How does an antibody grip a surface where charged side chains sit among greasy and aromatic ones? Carboxylates need water or polar partners, while nonpolar patches favor being covered. The PRC barrel domain of the ribosome maturation factor RimM from Thiobacillus denitrificans poses this problem. All structures and binding effects here are predicted by computation, not measured.

The target sequence is ENEFYWSDLIGLTVMNREGVELGKVDSLMESGAHDLLVVKGRREHLIPFVAAFVGKVDLAGGTVEVDWGEDY

The starting antibody Fv is VH: QVQLPESGPRLVKPSETLSLTCSVSGESINNQYYMWTWIRQHPGKGLEWIGNILPSGYTDYSPSLKTRLTISIDTSKNQFYLRLNSATAADTAVYYCARSPLYPAYPSGKQDLSVVWGQGTTVTVSS VL: DIVMTQSPLSLPVTPGEPASISCRSSQSLLRRSGRTYLDWYLQKPGQSPQLLIYLASYRASGVPDRFSGSGSGTYFTLKISRVEAEDVGVYYCMQDVQSPYTFGQGTKVEIK

Structure prediction before any mutation:
Amino acid sequence: ENEFYWSDLIGLTVMNREGVELGKVDSLMESGAHDLLVVKGRREHLIPFVAAFVGKVDLAGGTVEVDWGEDY
Amino acid sequence: QVQLPESGPRLVKPSETLSLTCSVSGESINNQYYMWTWIRQHPGKGLEWIGNILPSGYTDYSPSLKTRLTISIDTSKNQFYLRLNSATAADTAVYYCARSPLYPAYPSGKQDLSVVWGQGTTVTVSS
Amino acid sequence: DIVMTQSPLSLPVTPGEPASISCRSSQSLLRRSGRTYLDWYLQKPGQSPQLLIYLASYRASGVPDRFSGSGSGTYFTLKISRVEAEDVGVYYCMQDVQSPYTFGQGTKVEIK
């Protein structure tokens, strides 16, 4: 489901499923067949913007859940 | 300089598993700005993309091979692997591994936008 | 699958003369960013392929400026302004806009 504009995602706090804050969405970037969620926090994470990795987007609460390791 | 030698058995019997290793030297395979790719070239023919893997383990497979195909990565060994089950004569080819930019962000500043290829290894599937 | 069709499949050339290879895709290679995901590769005799052009028109590092790429949408051209002997080999276009990534059949360039 692609019902969100990319600009709506900028600045959201990215939480992994272990409850760890990975950072904030800095941008989305096109990569051939896939788009990448660029997350900046303690380090940069390039997360494929697909259902396998990106879960609930809570615009009102300002968060997006990902299945992503903090050490990736 | 980055090198990507391919290794594995050069002769595979029909119905058995084709297994190859790509050993990456000159840089860490755990680099989120690159994806790691297998491509093959059938005798006297052109190039066929097999699939990609990211350091995270995320894979993208050619649909024609997907049911028989596993690509995996071991960042501690700086290697990634190809397994193709139920081999047939149609799998006879030169197999290449390659390092591709995950995103060609021109201008990016974070990666070399070149694609680095291994030298290729010939695998023959024959009884 | 996006079908990539090259023309010609064989291109005999005379050194010093220009050469041109075309590539057509069965679907547009343009994404919403305005980027066109079309690459050109050269496989010299006995070697692995090497990237010449990415995103339709950008030369890869170390590629001489006699090579240029153009086109968008579904029709693309690789031009060599003055062919040199070391330019022989098989040229492939490839799309990476949609999985599975696909190559053209190749254009064999050789000295006549």

HC and LC mark the antibody's heavy and light chains, each numbered sequentially. Residues it contacts belong to the target.

Trial 1 makes LC V97I/S99M, where V97 grazes target G32 and A33, and S99 grazes A33. Predicted binding is essentially unchanged. M99 rests against A33 while I97 stays marginal, so extra bulk here seems to add little.

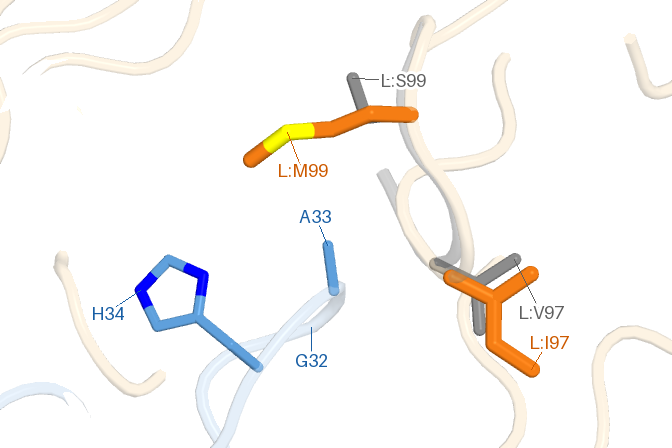
LC V97I/S99M near target G32, A33 and H34, with old side chains gray, new ones orange and target residues blue. In every panel, a dashed line is a polar contact in that particular model; the text follows the consensus of the predictions, so the two can differ.

Trial 2 combines HC Q32S/Y58V/L102R with LC R31K. HC Q32 hydrogen-bonds to the E44 and L46 backbone, Y58 meets H34, P48 and F53, and L102 contacts S31 and L36. LC R31 forms salt bridges with E30 and D35. In the model, the combination is severely detrimental. No reliable pose emerges, so blame cannot be assigned.

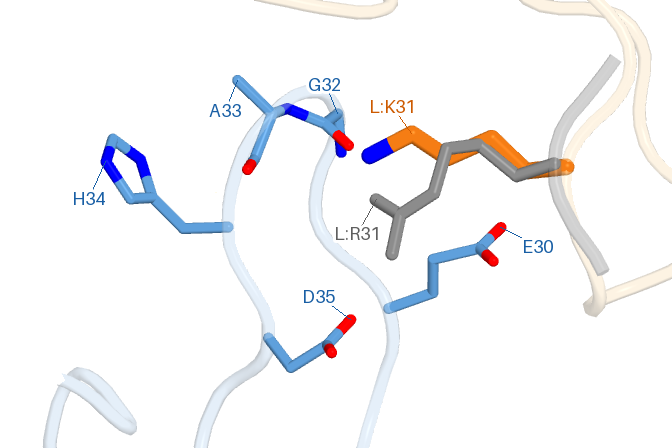
LC R31K, superposed on the earlier pose, near target E30, G32 and D35.

Trial 3 pairs HC L54V, which brushes P48 as leucine, with LC R31K, again at the salt-bridging arginine. The variant is predicted to rank below the incumbent, the best design so far. V54 loses contact, and K31 keeps touching E30 and G32 but forms neither bridge. Either loss could contribute.

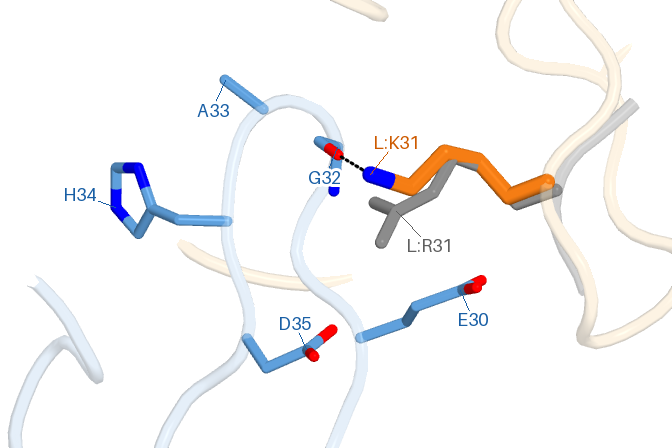
LC R31K beside target E30, G32 and D35.

Trial 4 makes HC Q32I/L102S, replacing the partners of the E44 and L46 backbone and of S31 and L36. This is computed to be strongly unfavorable, and the pose is again uncertain. Isoleucine cannot offer glutamine's side-chain hydrogen bonds, and serine covers less than leucine, though neither swap is tested alone.

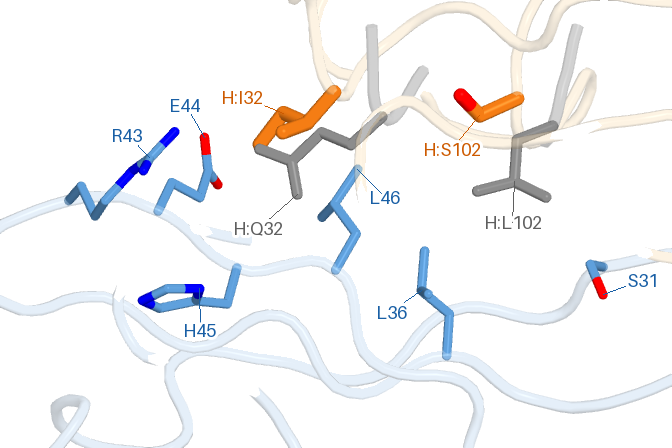
HC Q32I/L102S with target S31, L36, E44 and L46.

Trial 5 makes HC P55F/S56T. P55 has no lasting contact, and S56 touches W68. Predicted affinity improves, and this becomes the incumbent. F55 lies against W68 and Y72, and T56 against both plus F53. A ring and an added methyl plausibly cover this aromatic patch better, outweighing contacts lost elsewhere.

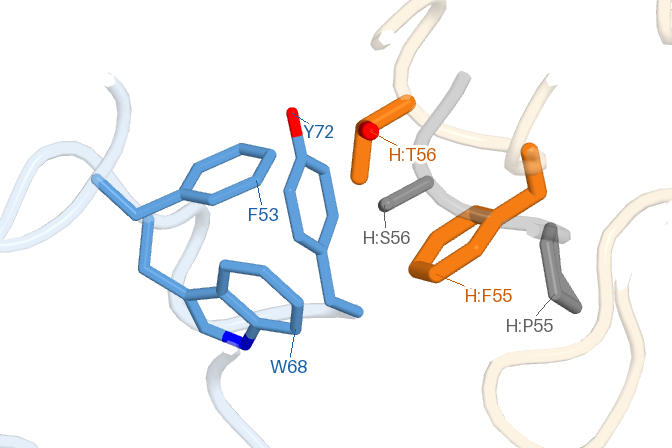
HC P55F/S56T with target F53, W68 and Y72.

Trial 6 pairs HC Y106I with LC S99G. In the incumbent, Y106 contacts M29 and L46 and hydrogen-bonds to E44, while S99 skims A33. Modelled binding stays about level, and the incumbent remains. Neither replacement holds a contact. HC Y103 regains M29, which may compensate, but the contacts do not fully explain this tolerance.

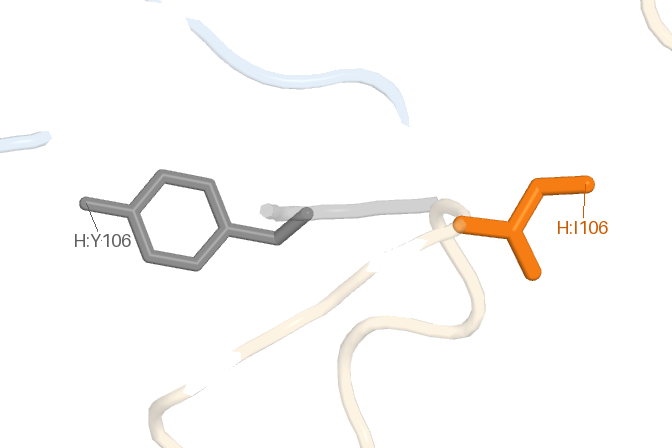
HC Y106I, with the old binder superposed on the new pose.

Trial 7 combines HC A105L/G109Q with LC R31K/V97I. HC A105 grazes M29 and G109 has no steady partner. LC R31 bridges E30 and D35, and V97 shares a backbone hydrogen bond with A33. The set is predicted to be beneficial and is carried forward. L105 now lies against E30, Q109 stays clear, K31 drops the bridges and I97 loses its bond. Leucine's added reach may help, but no swap is isolated. Evidently those bridges are dispensable in this setting.

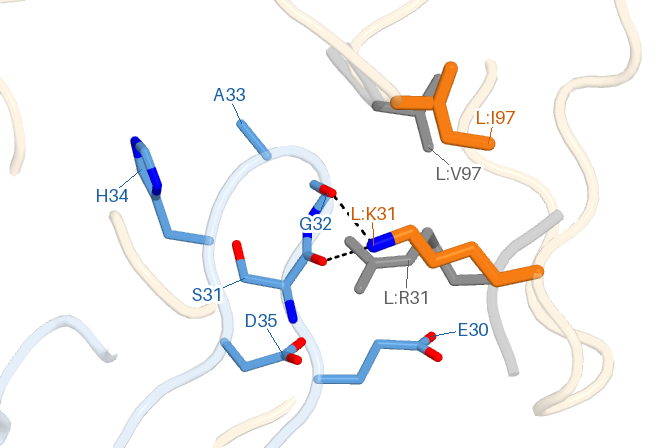
LC R31K/V97I with target E30, G32, A33 and D35.

Trial 8 makes HC Y33S/F55Y/Y103N/Y106F. Y33 and Y106 both hydrogen-bond to E44 and touch L46, F55 meets W68 and Y72, and Y103 covers S31, L36 and L46. The variant likely ranks far below the incumbent. S33 disengages, Y55 retains only Y72, F106 keeps only M29, and N103 shifts to M29 and the E30 backbone. Stripping so much from E44 and L46 at once is a plausible cause.

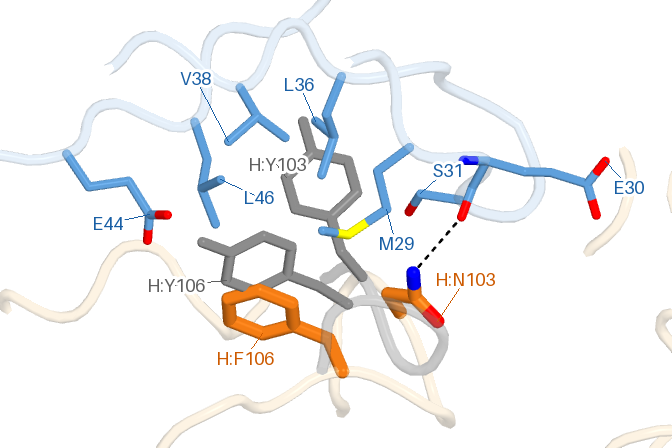
HC Y103N/Y106F with target M29, E30, E44 and L46.

Trial 9 pairs HC Y103S, at the ring covering S31, L36 and L46, with LC D96N, at an aspartate skirting G32 and A33. The pair is computed to be favorable and becomes the incumbent. S103 touches M29 and S31 and hydrogen-bonds to the E30 backbone, while HC L102 regains L36 and LC R35 bridges to E30. The smaller residue may let the loops settle closer. N96 makes no new contact, but shedding a negative charge could suit this acidic target.

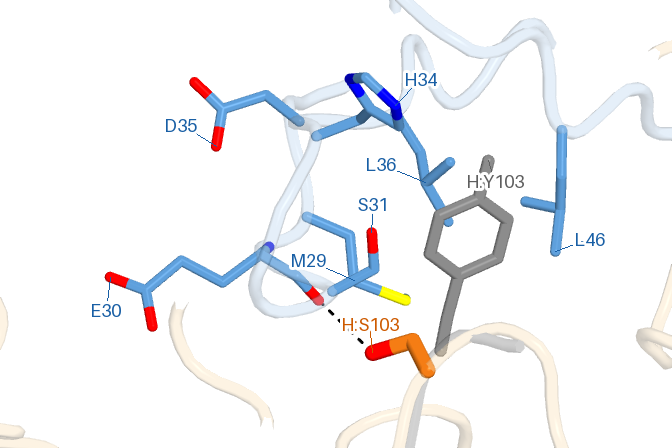
HC Y103S among target M29, E30, S31 and L36.

Trial 10 makes HC K110N/D112N. K110 sits near the like-charged target K40, and D112 has no steady partner. Predicted affinity stays much as it is, so neither swap is kept. Both asparagines stay off the target, suggesting that the apparent repulsion matters little.

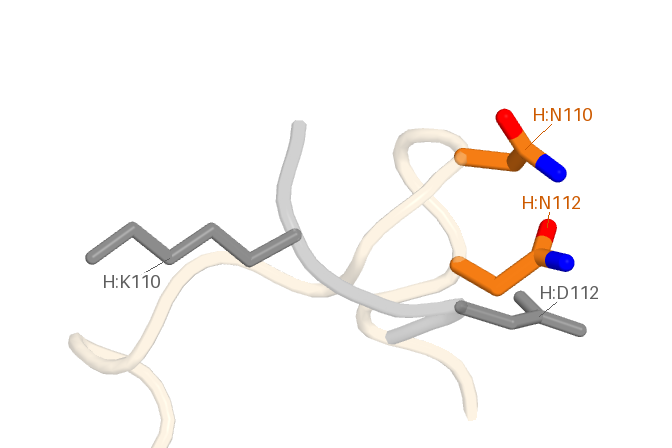
HC K110N/D112N, with the old binder superposed on the new pose.

Trial 11 pairs HC M35W with LC L30Q, at positions without persistent target contact. Binding is expected to be about the same, and the incumbent stands. W35 reaches H34, HC L54 meets P48 and F53, and Q30 stays clear. More contact need not mean a better design.

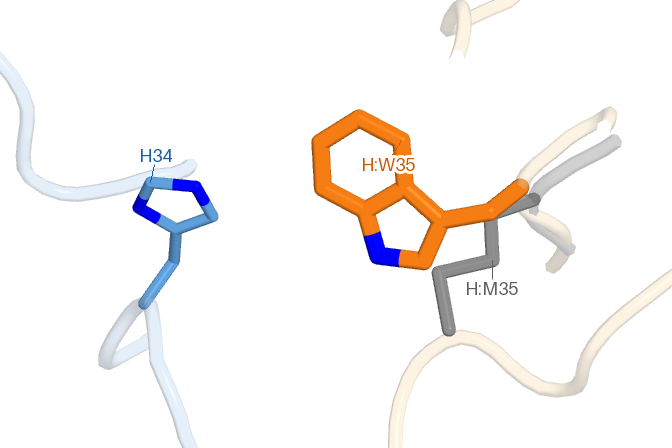
HC M35W beside target H34.

Trial 12 combines HC F55V/T56S with LC N96D/I97V. The HC pair covers F53, W68 and Y72, while the LC pair skims G32 and A33. The predicted effect is sharply detrimental. V55 loses contact and S56 keeps only W68, while the LC contacts look unchanged. Uncovering the aromatic patch is the likeliest explanation, consistent with trial 5, though the restored charge may contribute.

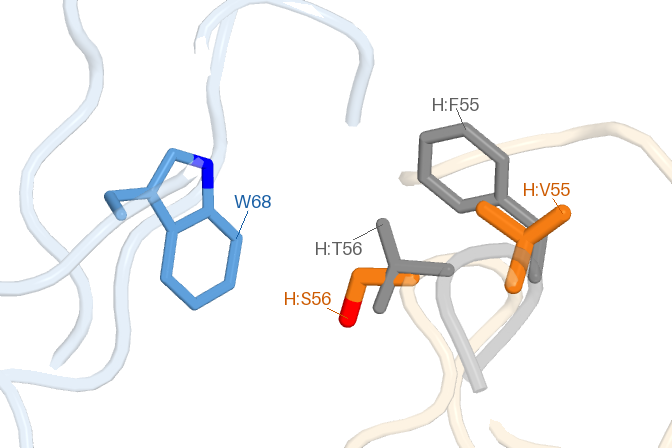
HC F55V/T56S near target W68, with the old binder superposed on the new pose.

Trial 13 makes HC Y33G/S103N. Y33 bonds to E44 and leans on L46, and S103 contacts M29, S31 and the E30 backbone. The model places this variant well below the incumbent. G33 merely brushes L46. N103 keeps the backbone bond but loses S31, and E30 loses HC L105 and LC R35. As in trial 8, losing Y33 coincides with N103, so their effects cannot be separated.

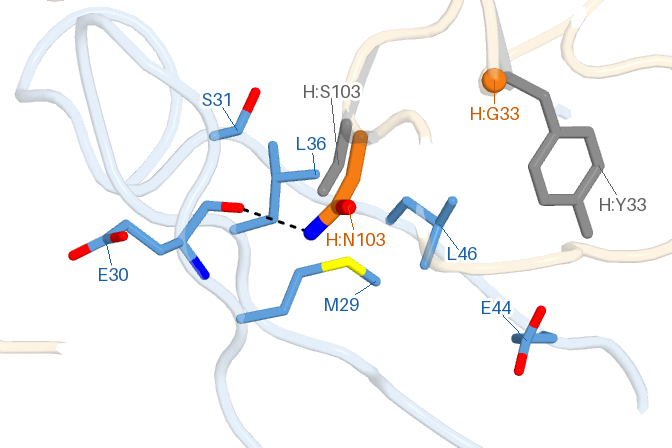
HC Y33G/S103N with target M29, E30, E44 and L46.

Trial 14 makes HC S103E/Y106F, changing hydrogen-bond partners of the E30 backbone and of E44, respectively. The pair is predicted to be unfavorable. Both bonds vanish, although F106 still touches M29, E44 and L46 and E103 touches M29. Since position 106 tolerated isoleucine earlier, suspicion falls more on placing a carboxylate near E30.

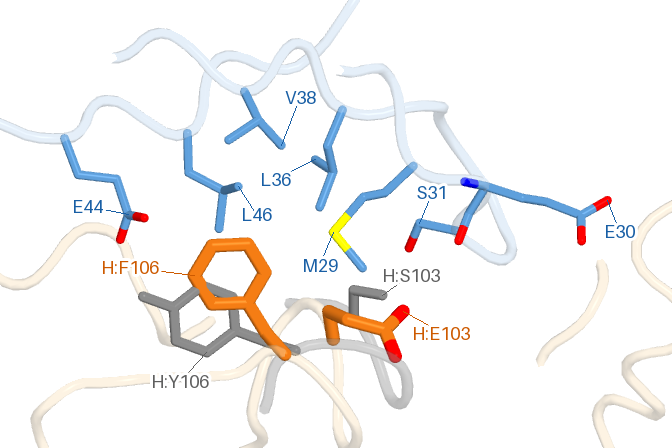
HC S103E/Y106F with target M29, E30, E44 and L46.

Trial 15 pairs HC L105R with LC Y101L. L105 rests against M29 and E30, and Y101 just reaches A33. Computed affinity weakens. R105 only grazes M29 and forms no salt bridge, while L101 loses contact. Nonpolar coverage may be worth more at position 105 than an unpaired charge.

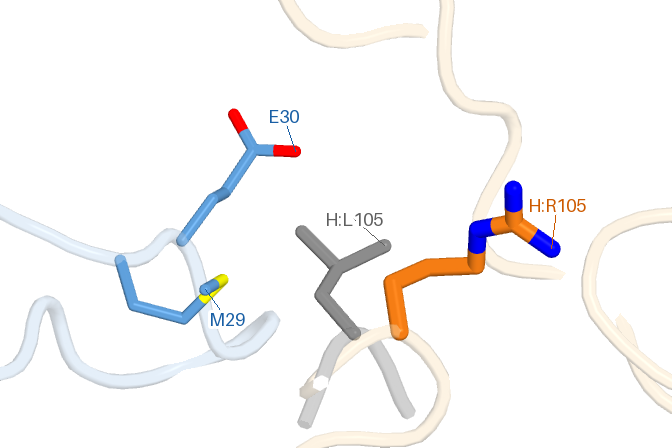
HC L105R beside target M29 and E30.

The best design overall comes from trial 9 and is predicted to bind far better than the start, with a confidently modelled interface. It carries HC P55F/S56T/Y103S/A105L/G109Q and LC R31K/D96N/V97I.

Its sequence is VH: QVQLPESGPRLVKPSETLSLTCSVSGESINNQYYMWTWIRQHPGKGLEWIGNILFTGYTDYSPSLKTRLTISIDTSKNQFYLRLNSATAADTAVYYCARSPLSPLYPSQKQDLSVVWGQGTTVTVSS VL: DIVMTQSPLSLPVTPGEPASISCRSSQSLLKRSGRTYLDWYLQKPGQSPQLLIYLASYRASGVPDRFSGSGSGTYFTLKISRVEAEDVGVYYCMQNIQSPYTFGQGTKVEIK

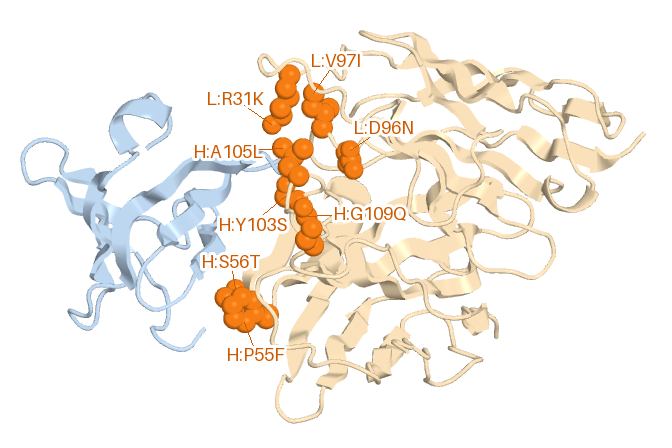
The final complex, with the target pale blue, the binder pale orange and changed side chains as orange spheres.

The predictions favor covering target F53, W68 and Y72 with an aromatic ring at HC 55 and threonine at HC 56, with HC Y58 alongside. They favor keeping HC Q32 and Y33 as hydrogen-bonding partners at E44 and L46, and HC L102 against L36. Near target M29 and E30, they favor a small polar residue at HC 103 and a nonpolar one at HC 105, with LC K31, S33, R35 and Y37 surrounding E30.

They argue against shrinking the aromatic cover, removing several contacts from E44 and L46 together, or putting acid at HC 103 or arginine at HC 105. Because every trial changes more than one residue, these preferences are firmer for groups than for single positions.